Tyr61 sits in a loop of the target, a PAS/PAC sensor-containing diguanylate cyclase/phosphodiesterase from Nitritalea halalkaliphila, where all three CDRs of the starting nanobody meet it. The site also takes in strand residues Gln43 to Val45 and helical residues including Phe26, Pro57 and Gln58.

The target, possibly a single domain, is: MLGQLFFRVNSEEELAKSRVLLENLFRNSGSLVYIKDLQGRYQEVNPKWTATTGLSPQDVYQKTDAELFPEEIAAQFMYYDTRVRTHAETLEVEEILEQENSKDTRYFISIKFPLYDGVQTMIGTGASPQKSPTENG

The starting nanobody, numbered sequentially like the target, is: EVQLQASGGGLVQPGGSLRLSCAASGITFSTYLVSWYRQAPGKQREVVATIFPLGLIIYQDSVEGRFTISRDMAKNTVYLQMNSLKPEDTAVYFCNAFRRGGRVENYWGQGTQVTVSS

The two are predicted to dock like this:
């Protein structure tokens, strides 16, 4: 009896501490971070991602790239994410972000990887795009 | 029926603190994008803080470092801890639960007034 109550209280406290630590690492990352599900819908983005794209959390949550970005840009992102899901392999690729309201072309080196649950079933893709110097010149 | 019940507003002096609560019935917050919004008189409603289902948090620049969003999944409640309050934080605060799936679900609570005045 007492041991089960003590274990339950400790587990909840440890989960809360672990979530706070992970959230701080994610939020303070110098790289963009996102997670998509198997249908290519955004499930999580970090603050660097929203600041760089100018899209709000509600704008992005559970939308695909095709719903968020110009057709050519979205196709680029979806192509690489699909390769990650199909081949179950990590990719390092150069990607371009161009927004209609921006005069700057932005280049990213993106590391994209499959995400798995605790029983090794793929549940989506993760990515950590890192903005690189502009090559448009 | 989905209901979001925001509470905890009040009158506070500059530099003071308040904690807002938003309790939900009819949905479970765990699969929703949950946000606090605010609307000052004569202004458009703006997002203040958002928490994604897996726990990633995004704050409006003007409140980062002063406000903290959190949730208690056992109580199905979301909180906004507001510290170092300023007169420009005066507004009606609303909680929002959003999910886009086969259909868009966009639920709003009734607002709770926060007034920061000397």
């Amino acid at each position: 009896m007492l041991g089960q109550l003590f274990f339950r209280v400790n587990s909840e406290e440890e989960l809360a501490k672990s979530r706070v630590l992970l959230e701080n690492l994610f939020r303070n990352s110098g790289s963009l971070v996102y997670i998509k599900d198997l249908q290519g819908r955004y499930q999580e983005v970090n603050p660097k991602w929203t600041a760089t794209t100018g899209l709000s959390p509600q704008d992005v949550y559970q939308k695909t790239d095709a719903e968020l970005f110009p057709e050519e840009i979205a196709a680029q992102f979806m192509y690489y994410d699909t390769r990650v899901r199909t081949h179950a392999e990590t990719l390092e690729v150069e990607e371009i972000l161009e927004q209609e309201n921006s005069k700057d072309t932005r280049y990213f080196i993106s590391i994209k990887f499959p995400l798995y649950d605790g029983v090794q079933t793929m549940i989506g893709t993760g990515a950590s795009p890192q903005k690189s110097p502009t090559e448009n010149g | 029926e989905v209901q979001l019940q925001a509470s905890g507003g009040g009158l506070v002096q500059p530099g003071g603190s308040l904690r807002l609560s938003c309790a939900a019935s009819g949905i479970t917050f765990s699969t929703y994008l949950v946000s606090w919004y605010r609307q000052a008189p004569g202004k458009q409603r703006e997002v203040v803080a958002t928490i994604f289902p897996l726990g990633l948090i995004i704050y409006q620049d003007s409140v980062e470092g002063r406000f903290t969003i959190s949730r208690d999944m056992a109580k199905n409640t979301v909180y906004l801890q507001m510290n170092s309050l300023k007169p420009e934080d005066t507004a009606v605060y609303f909680c929002n639960a959003f999910r886009r799936g086969g259909r868009v679900e966009n639920y709003w609570g009734q607002g709770t007034q926060v007034t920061v005045s000397s």

All structures here are models, and every effect on binding is predicted from them rather than measured. Each round alters the incumbent, the best design so far.

## Round 1: F52L

The binder's Phe52, in CDR2, lies against the target's Gln43, Glu44, Val45, Pro57 and Tyr61. Can leucine do the same job?

Predicted affinity decreases. The variant cannot be placed reliably, but a smaller side chain plausibly covers this broad patch less well.

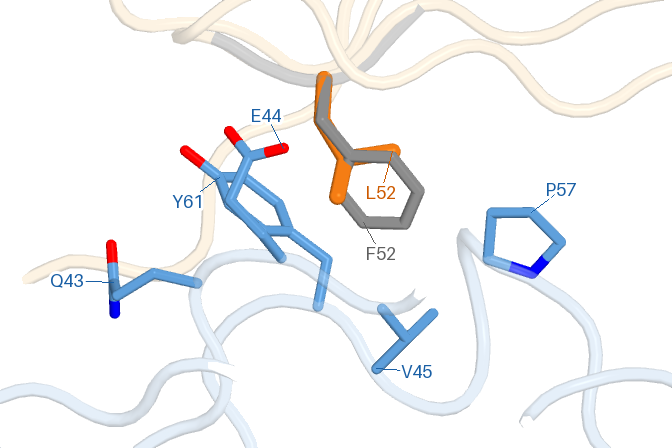
F52L is overlaid on the earlier pose near target Val45, Pro57 and Tyr61, with the old side chain gray, the new one orange and target residues blue. The close-ups each come from a single predicted structure, whose polar contacts are dashed; the text counts only contacts that most of the models share.

## Round 2: F52N

What if polar asparagine faces that patch instead of Phe52?

It comes out behind in the prediction, again with an uncertain pose. Both replacements lack the aromatic ring, suggesting that its flat, nonpolar face matters.

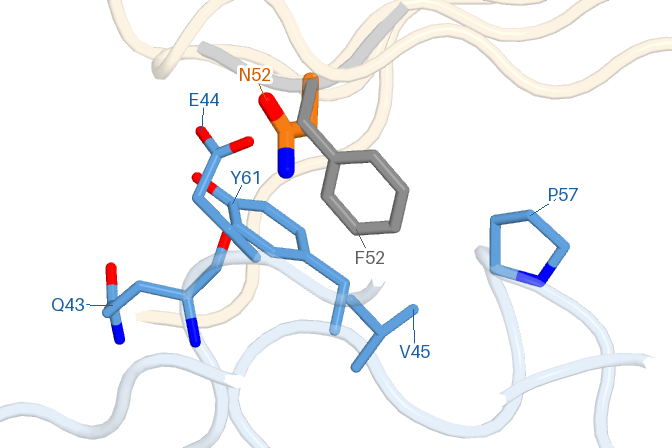
F52N is overlaid on the earlier pose near target Val45, Pro57 and Tyr61.

## Round 3: N96W

In CDR3, Asn96 hydrogen-bonds to the target's Gln58. How does tryptophan fare there?

Predicted affinity is lower. No dependable pose emerges, though the large ring may fit poorly where a small amide sat.

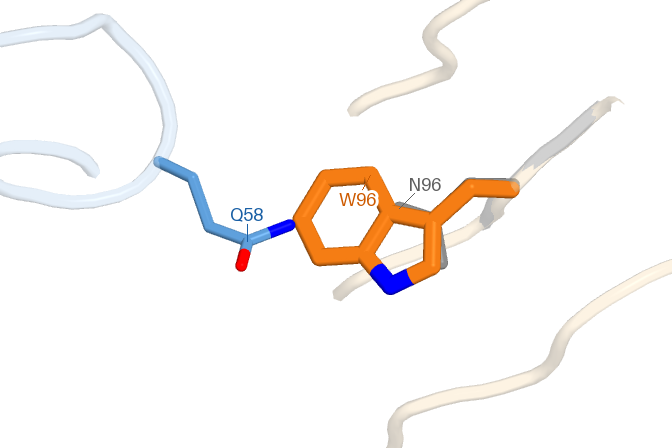
N96W is overlaid on the earlier pose beside target Gln58.

## Round 4: N96H

Histidine is smaller than tryptophan and can donate or accept hydrogen bonds. Can it replace Asn96 opposite the target's Gln58?

This variant also falls behind in the prediction. Its contacts are unresolved; perhaps neither ring matches asparagine's size and geometry.

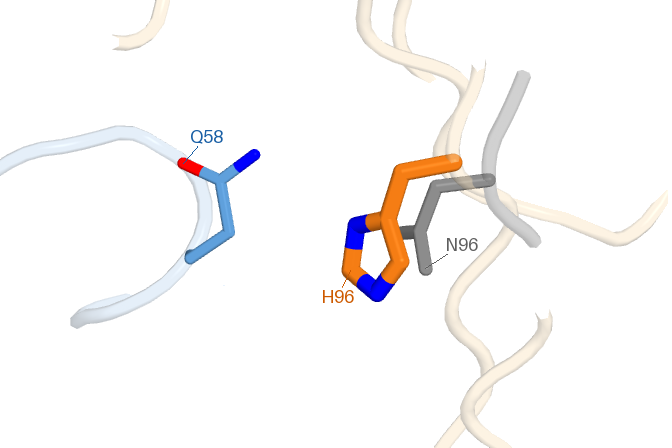
N96H is shown beside target Gln58.

## Round 5: P53L

Pro53 in CDR2 rests on the target's Tyr61. What does the longer, more flexible leucine do?

Predicted affinity decreases, and the placement is unclear. Proline restricts the backbone, so it may help hold CDR2 in shape.

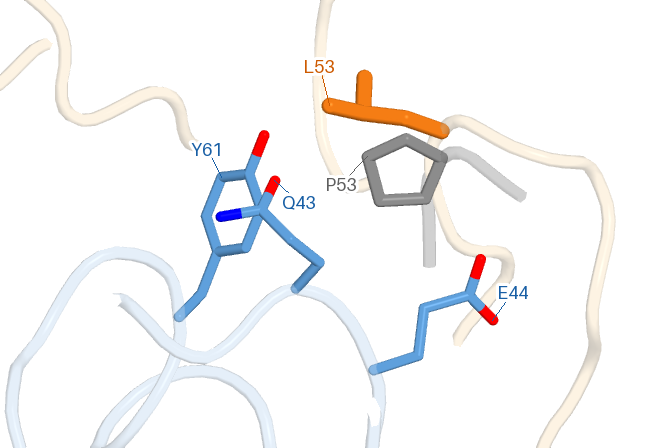
P53L is shown with target Gln43, Glu44 and Tyr61.

## Round 6: F98R

Phe98 in CDR3 lies against the target's Gln58 and Tyr61. With the target's acidic Asp59 nearby, would arginine suit?

The variant comes out behind in the prediction. Without a trustworthy pose, there is no evidence of a salt bridge, and lost aromatic packing is a plausible cost.

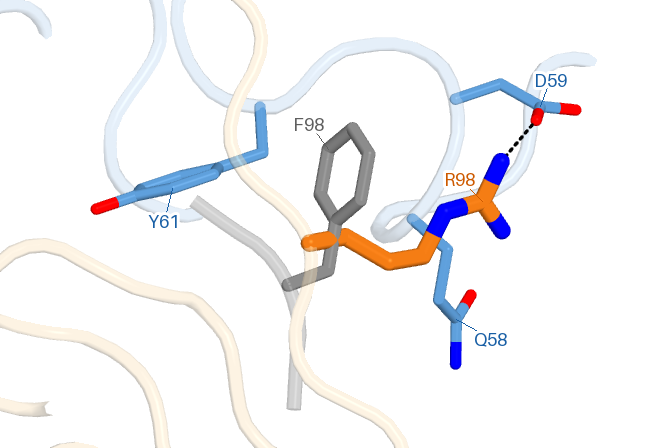
F98R is shown with target Gln58, Asp59 and Tyr61.

## Round 7: L33I and F98R

Leu33 in CDR1 contacts the target's Pro57, Gln58 and Tyr61, sharing the latter two with Phe98. What happens when isoleucine at 33 accompanies arginine at 98?

Predicted affinity is lower, and the pose remains uncertain. F98R was unfavorable alone, so isoleucine's own effect cannot be read from this pair.

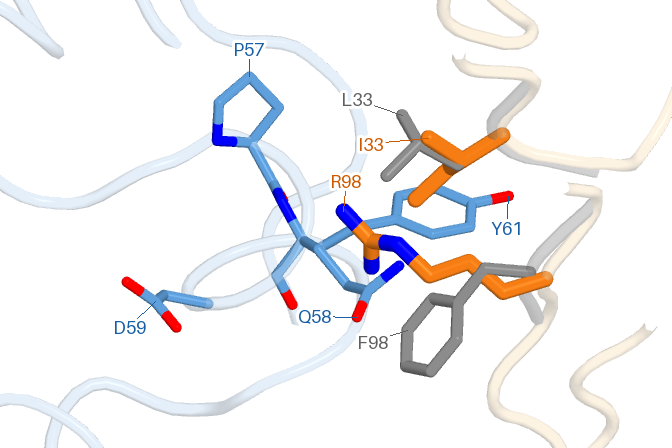
L33I and F98R are overlaid on the earlier pose near target Pro57, Gln58, Asp59 and Tyr61.

## Round 8: T31S and R99A

Thr31 in CDR1 makes a backbone hydrogen bond to the target's Tyr61, while Arg99 in CDR3 only grazes Tyr61 and Gln62. What comes of shortening both?

Predicted affinity increases greatly, and both substitutions enter the incumbent. Ser31 loses the hydrogen bond and just brushes Tyr61, and Ala99 stays marginal. Elsewhere, the binder's Tyr59 now meets the target's Arg27. A subtle repositioning may be involved, but the local contacts do not explain the gain, and neither substitution can be credited alone.

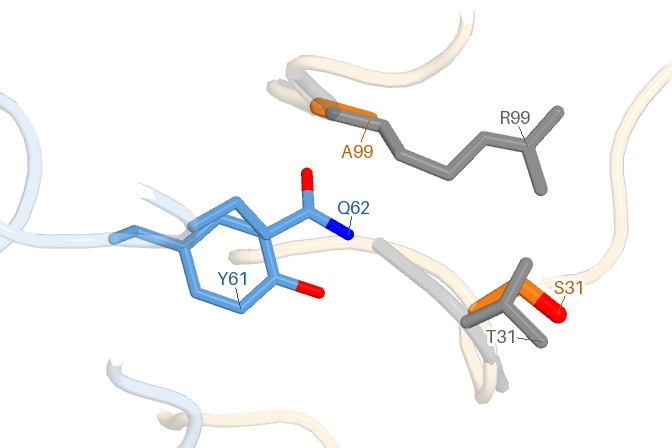
T31S and R99A are shown with target Tyr61 and Gln62.

## Round 9: I58P

The binder's Ile58, in CDR2, nestles among the target's Asn46, Pro47, Thr50 and Pro57. Can proline fill that space?

Predicted affinity is far lower, with no reliable pose. Proline has less reach and no backbone NH, so it could disturb both the packing and the local fold.

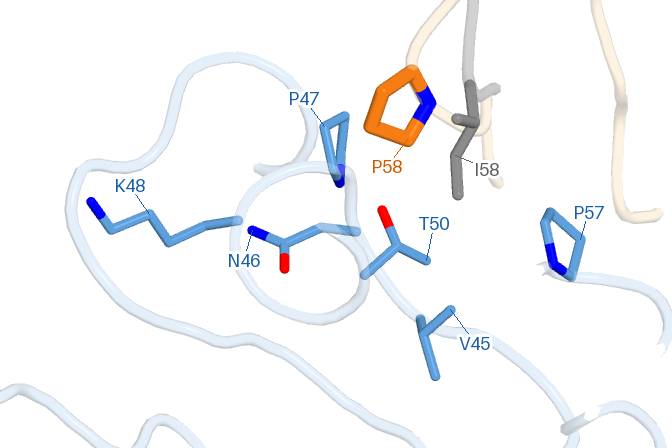
I58P is overlaid on the earlier pose near target Asn46, Pro47, Thr50 and Pro57.

## Round 10: P53F

Would phenylalanine, offering an aromatic partner, serve in place of Pro53 against the target's Tyr61?

It comes out far behind in the prediction. Its contacts cannot be established, but like leucine it adds bulk and removes proline's constraint.

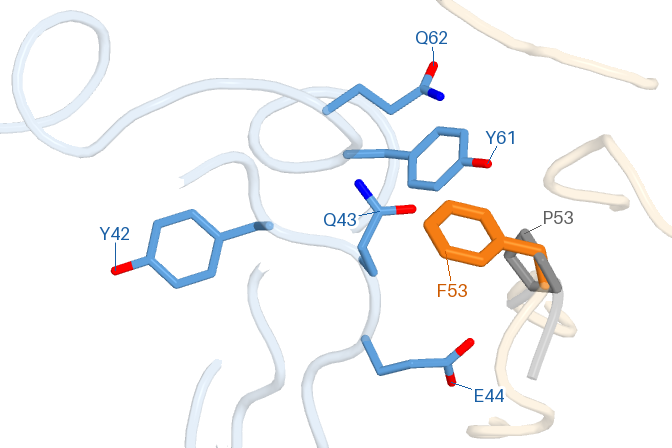
P53F is overlaid on the earlier pose near target Gln43, Glu44 and Tyr61.

## Round 11: L56N

Leu56 in CDR2 touches the target's Glu23, Phe26, Glu44, Val45 and Asn46, and its backbone hydrogen-bonds to Glu44. How does asparagine, similar in size but polar, compare?

Predicted affinity decreases sharply. Asn56 keeps the Glu44 bond and adds one to the backbone of Val45, yet packs only against Phe26. The binder's Ile57 also loses its packing and backbone hydrogen bond with target Glu23, and the binder's Tyr59 leaves Arg27. The new bond apparently cannot repay the lost packing.

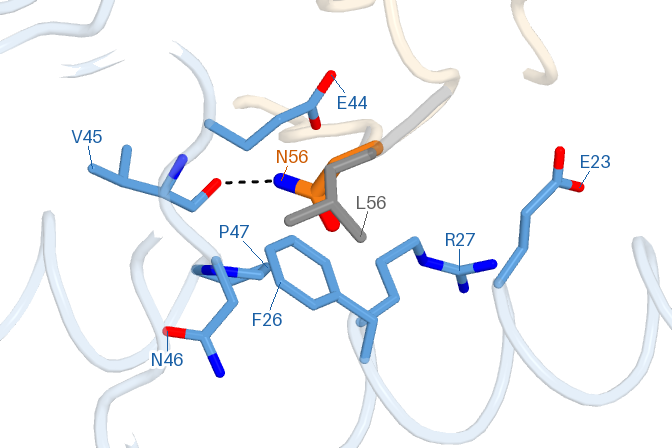
L56N is shown with target Glu23, Phe26, Glu44, Val45 and Asn46.

## Round 12: P53M

Methionine is unbranched and adaptable. Can it take over from Pro53 on the target's Tyr61?

Predicted affinity is much lower, and the pose is again unresolved. Three larger hydrophobic replacements now point toward a need for proline's compactness, rigidity or both.

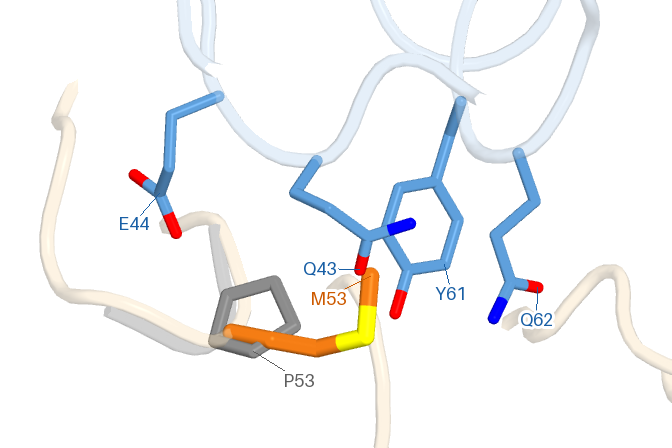
P53M is overlaid on the earlier pose near target Gln43, Glu44, Tyr61 and Gln62.

## Round 13: Y32N

The binder's Tyr32, in CDR1, makes only glancing contact with the target's Tyr61. Does changing it to asparagine matter?

The variant falls far behind in the prediction. Asn32 grazes Tyr61 too, so the contacts offer no explanation. The tyrosine may support the nanobody's own loops.

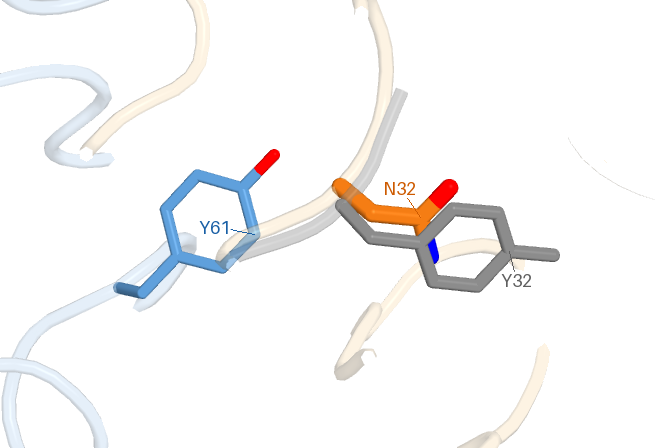
Y32N is shown beside target Tyr61.

## Round 14: L56F

Leu56 still lies between the target's Glu23 and Phe26 on one side and Glu44 to Asn46 on the other. What does phenylalanine do in that space?

It comes out ahead in the prediction and joins the incumbent. Phe56 gives up Glu23 but keeps the other contacts, including the Glu44 backbone bond, and reaches the target's Val33. Fuller hydrophobic packing probably outweighs the loss of the backbone hydrogen bond from the binder's Ile57 to Glu23.

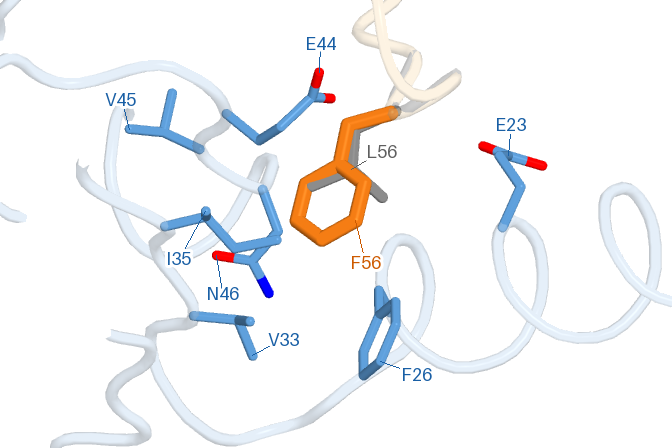
L56F is shown with target Phe26, Val33, Glu44, Val45 and Asn46.

## Round 15: L33G and L54S

Leu33 covers the target's Pro57, Gln58 and Tyr61, while Leu54 in CDR2 rests on Glu44 and hydrogen-bonds to it through the backbone. Can glycine and serine stand in for them?

Predicted affinity decreases steeply, and no convincing pose is found. Both substitutions remove nonpolar surface, a likely cost, but their shares cannot be separated.

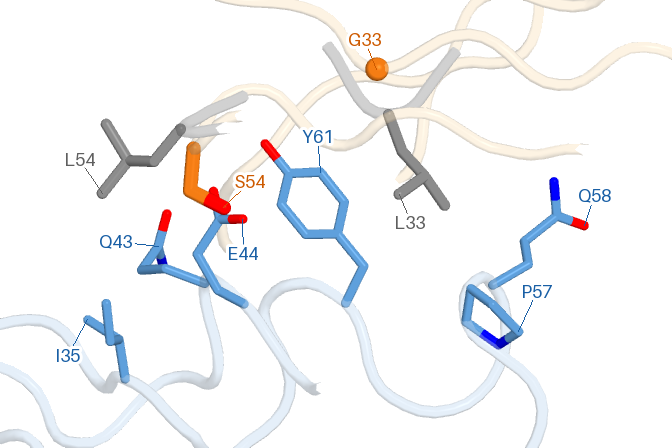
L33G and L54S are overlaid on the earlier pose near target Glu44, Pro57, Gln58 and Tyr61.

## Round 16: F56V

Phe56 spans the target's Phe26, Val33, Glu44, Val45 and Asn46. Is a small hydrophobic residue, valine, enough?

Predicted affinity is lower. Val56 keeps Phe26 and Glu44, backbone bond included, but loses the other three, although the binder's Ile57 regains its hydrogen bond to Glu23. Filling this space seems to count for more than that bond.

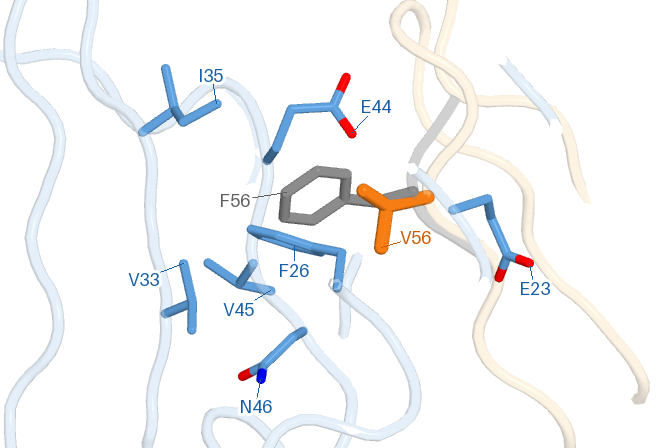
F56V is shown with target Phe26, Val33, Glu44, Val45 and Asn46.

## What this target wants

The best design carries T31S, R99A and L56F. Its predicted affinity is far higher than the start's, with moderate confidence in the modelled interface.

Its sequence is: EVQLQASGGGLVQPGGSLRLSCAASGITFSSYLVSWYRQAPGKQREVVATIFPLGFIIYQDSVEGRFTISRDMAKNTVYLQMNSLKPEDTAVYFCNAFARGGRVENYWGQGTQVTVSS

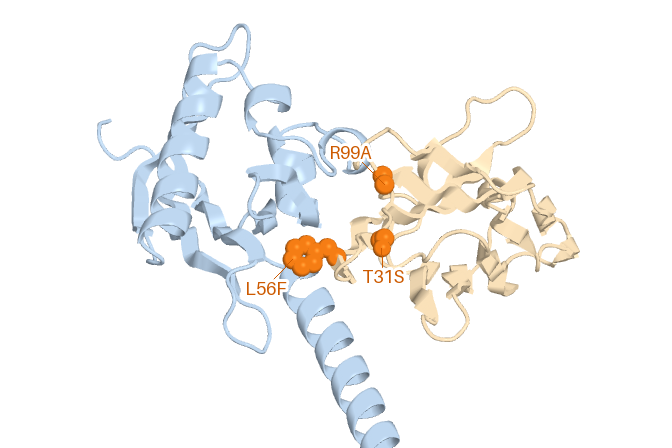
The final complex shows the target in pale blue, the binder in pale orange and the changed side chains as orange spheres.

The predictions favor a largely hydrophobic CDR2: aromatic Phe52 over the target's Val45, Pro57 and Tyr61, compact Pro53 against Tyr61, large Phe56 reaching Phe26 and Val33, and Ile58 beside Pro47. The binder's Leu33 and Phe98 complete the packing around the target's Gln58 and Tyr61.

Polar contacts in the model accompany this packing. The backbones of binder residues 54 and 56 bond to target Glu44, the binder's Arg100 bonds to the loop around Tyr61, and its framework Glu64 forms a salt bridge with target Arg27.

On the binder, the predictions also favor keeping Tyr32 and taking Ser31 and Ala99 as a pair. They disfavor smaller or polar residues at 52 and 56, bulkier ones at 53, rings at 96, proline at 58, arginine at 98, and trimming Leu33 and Leu54 together.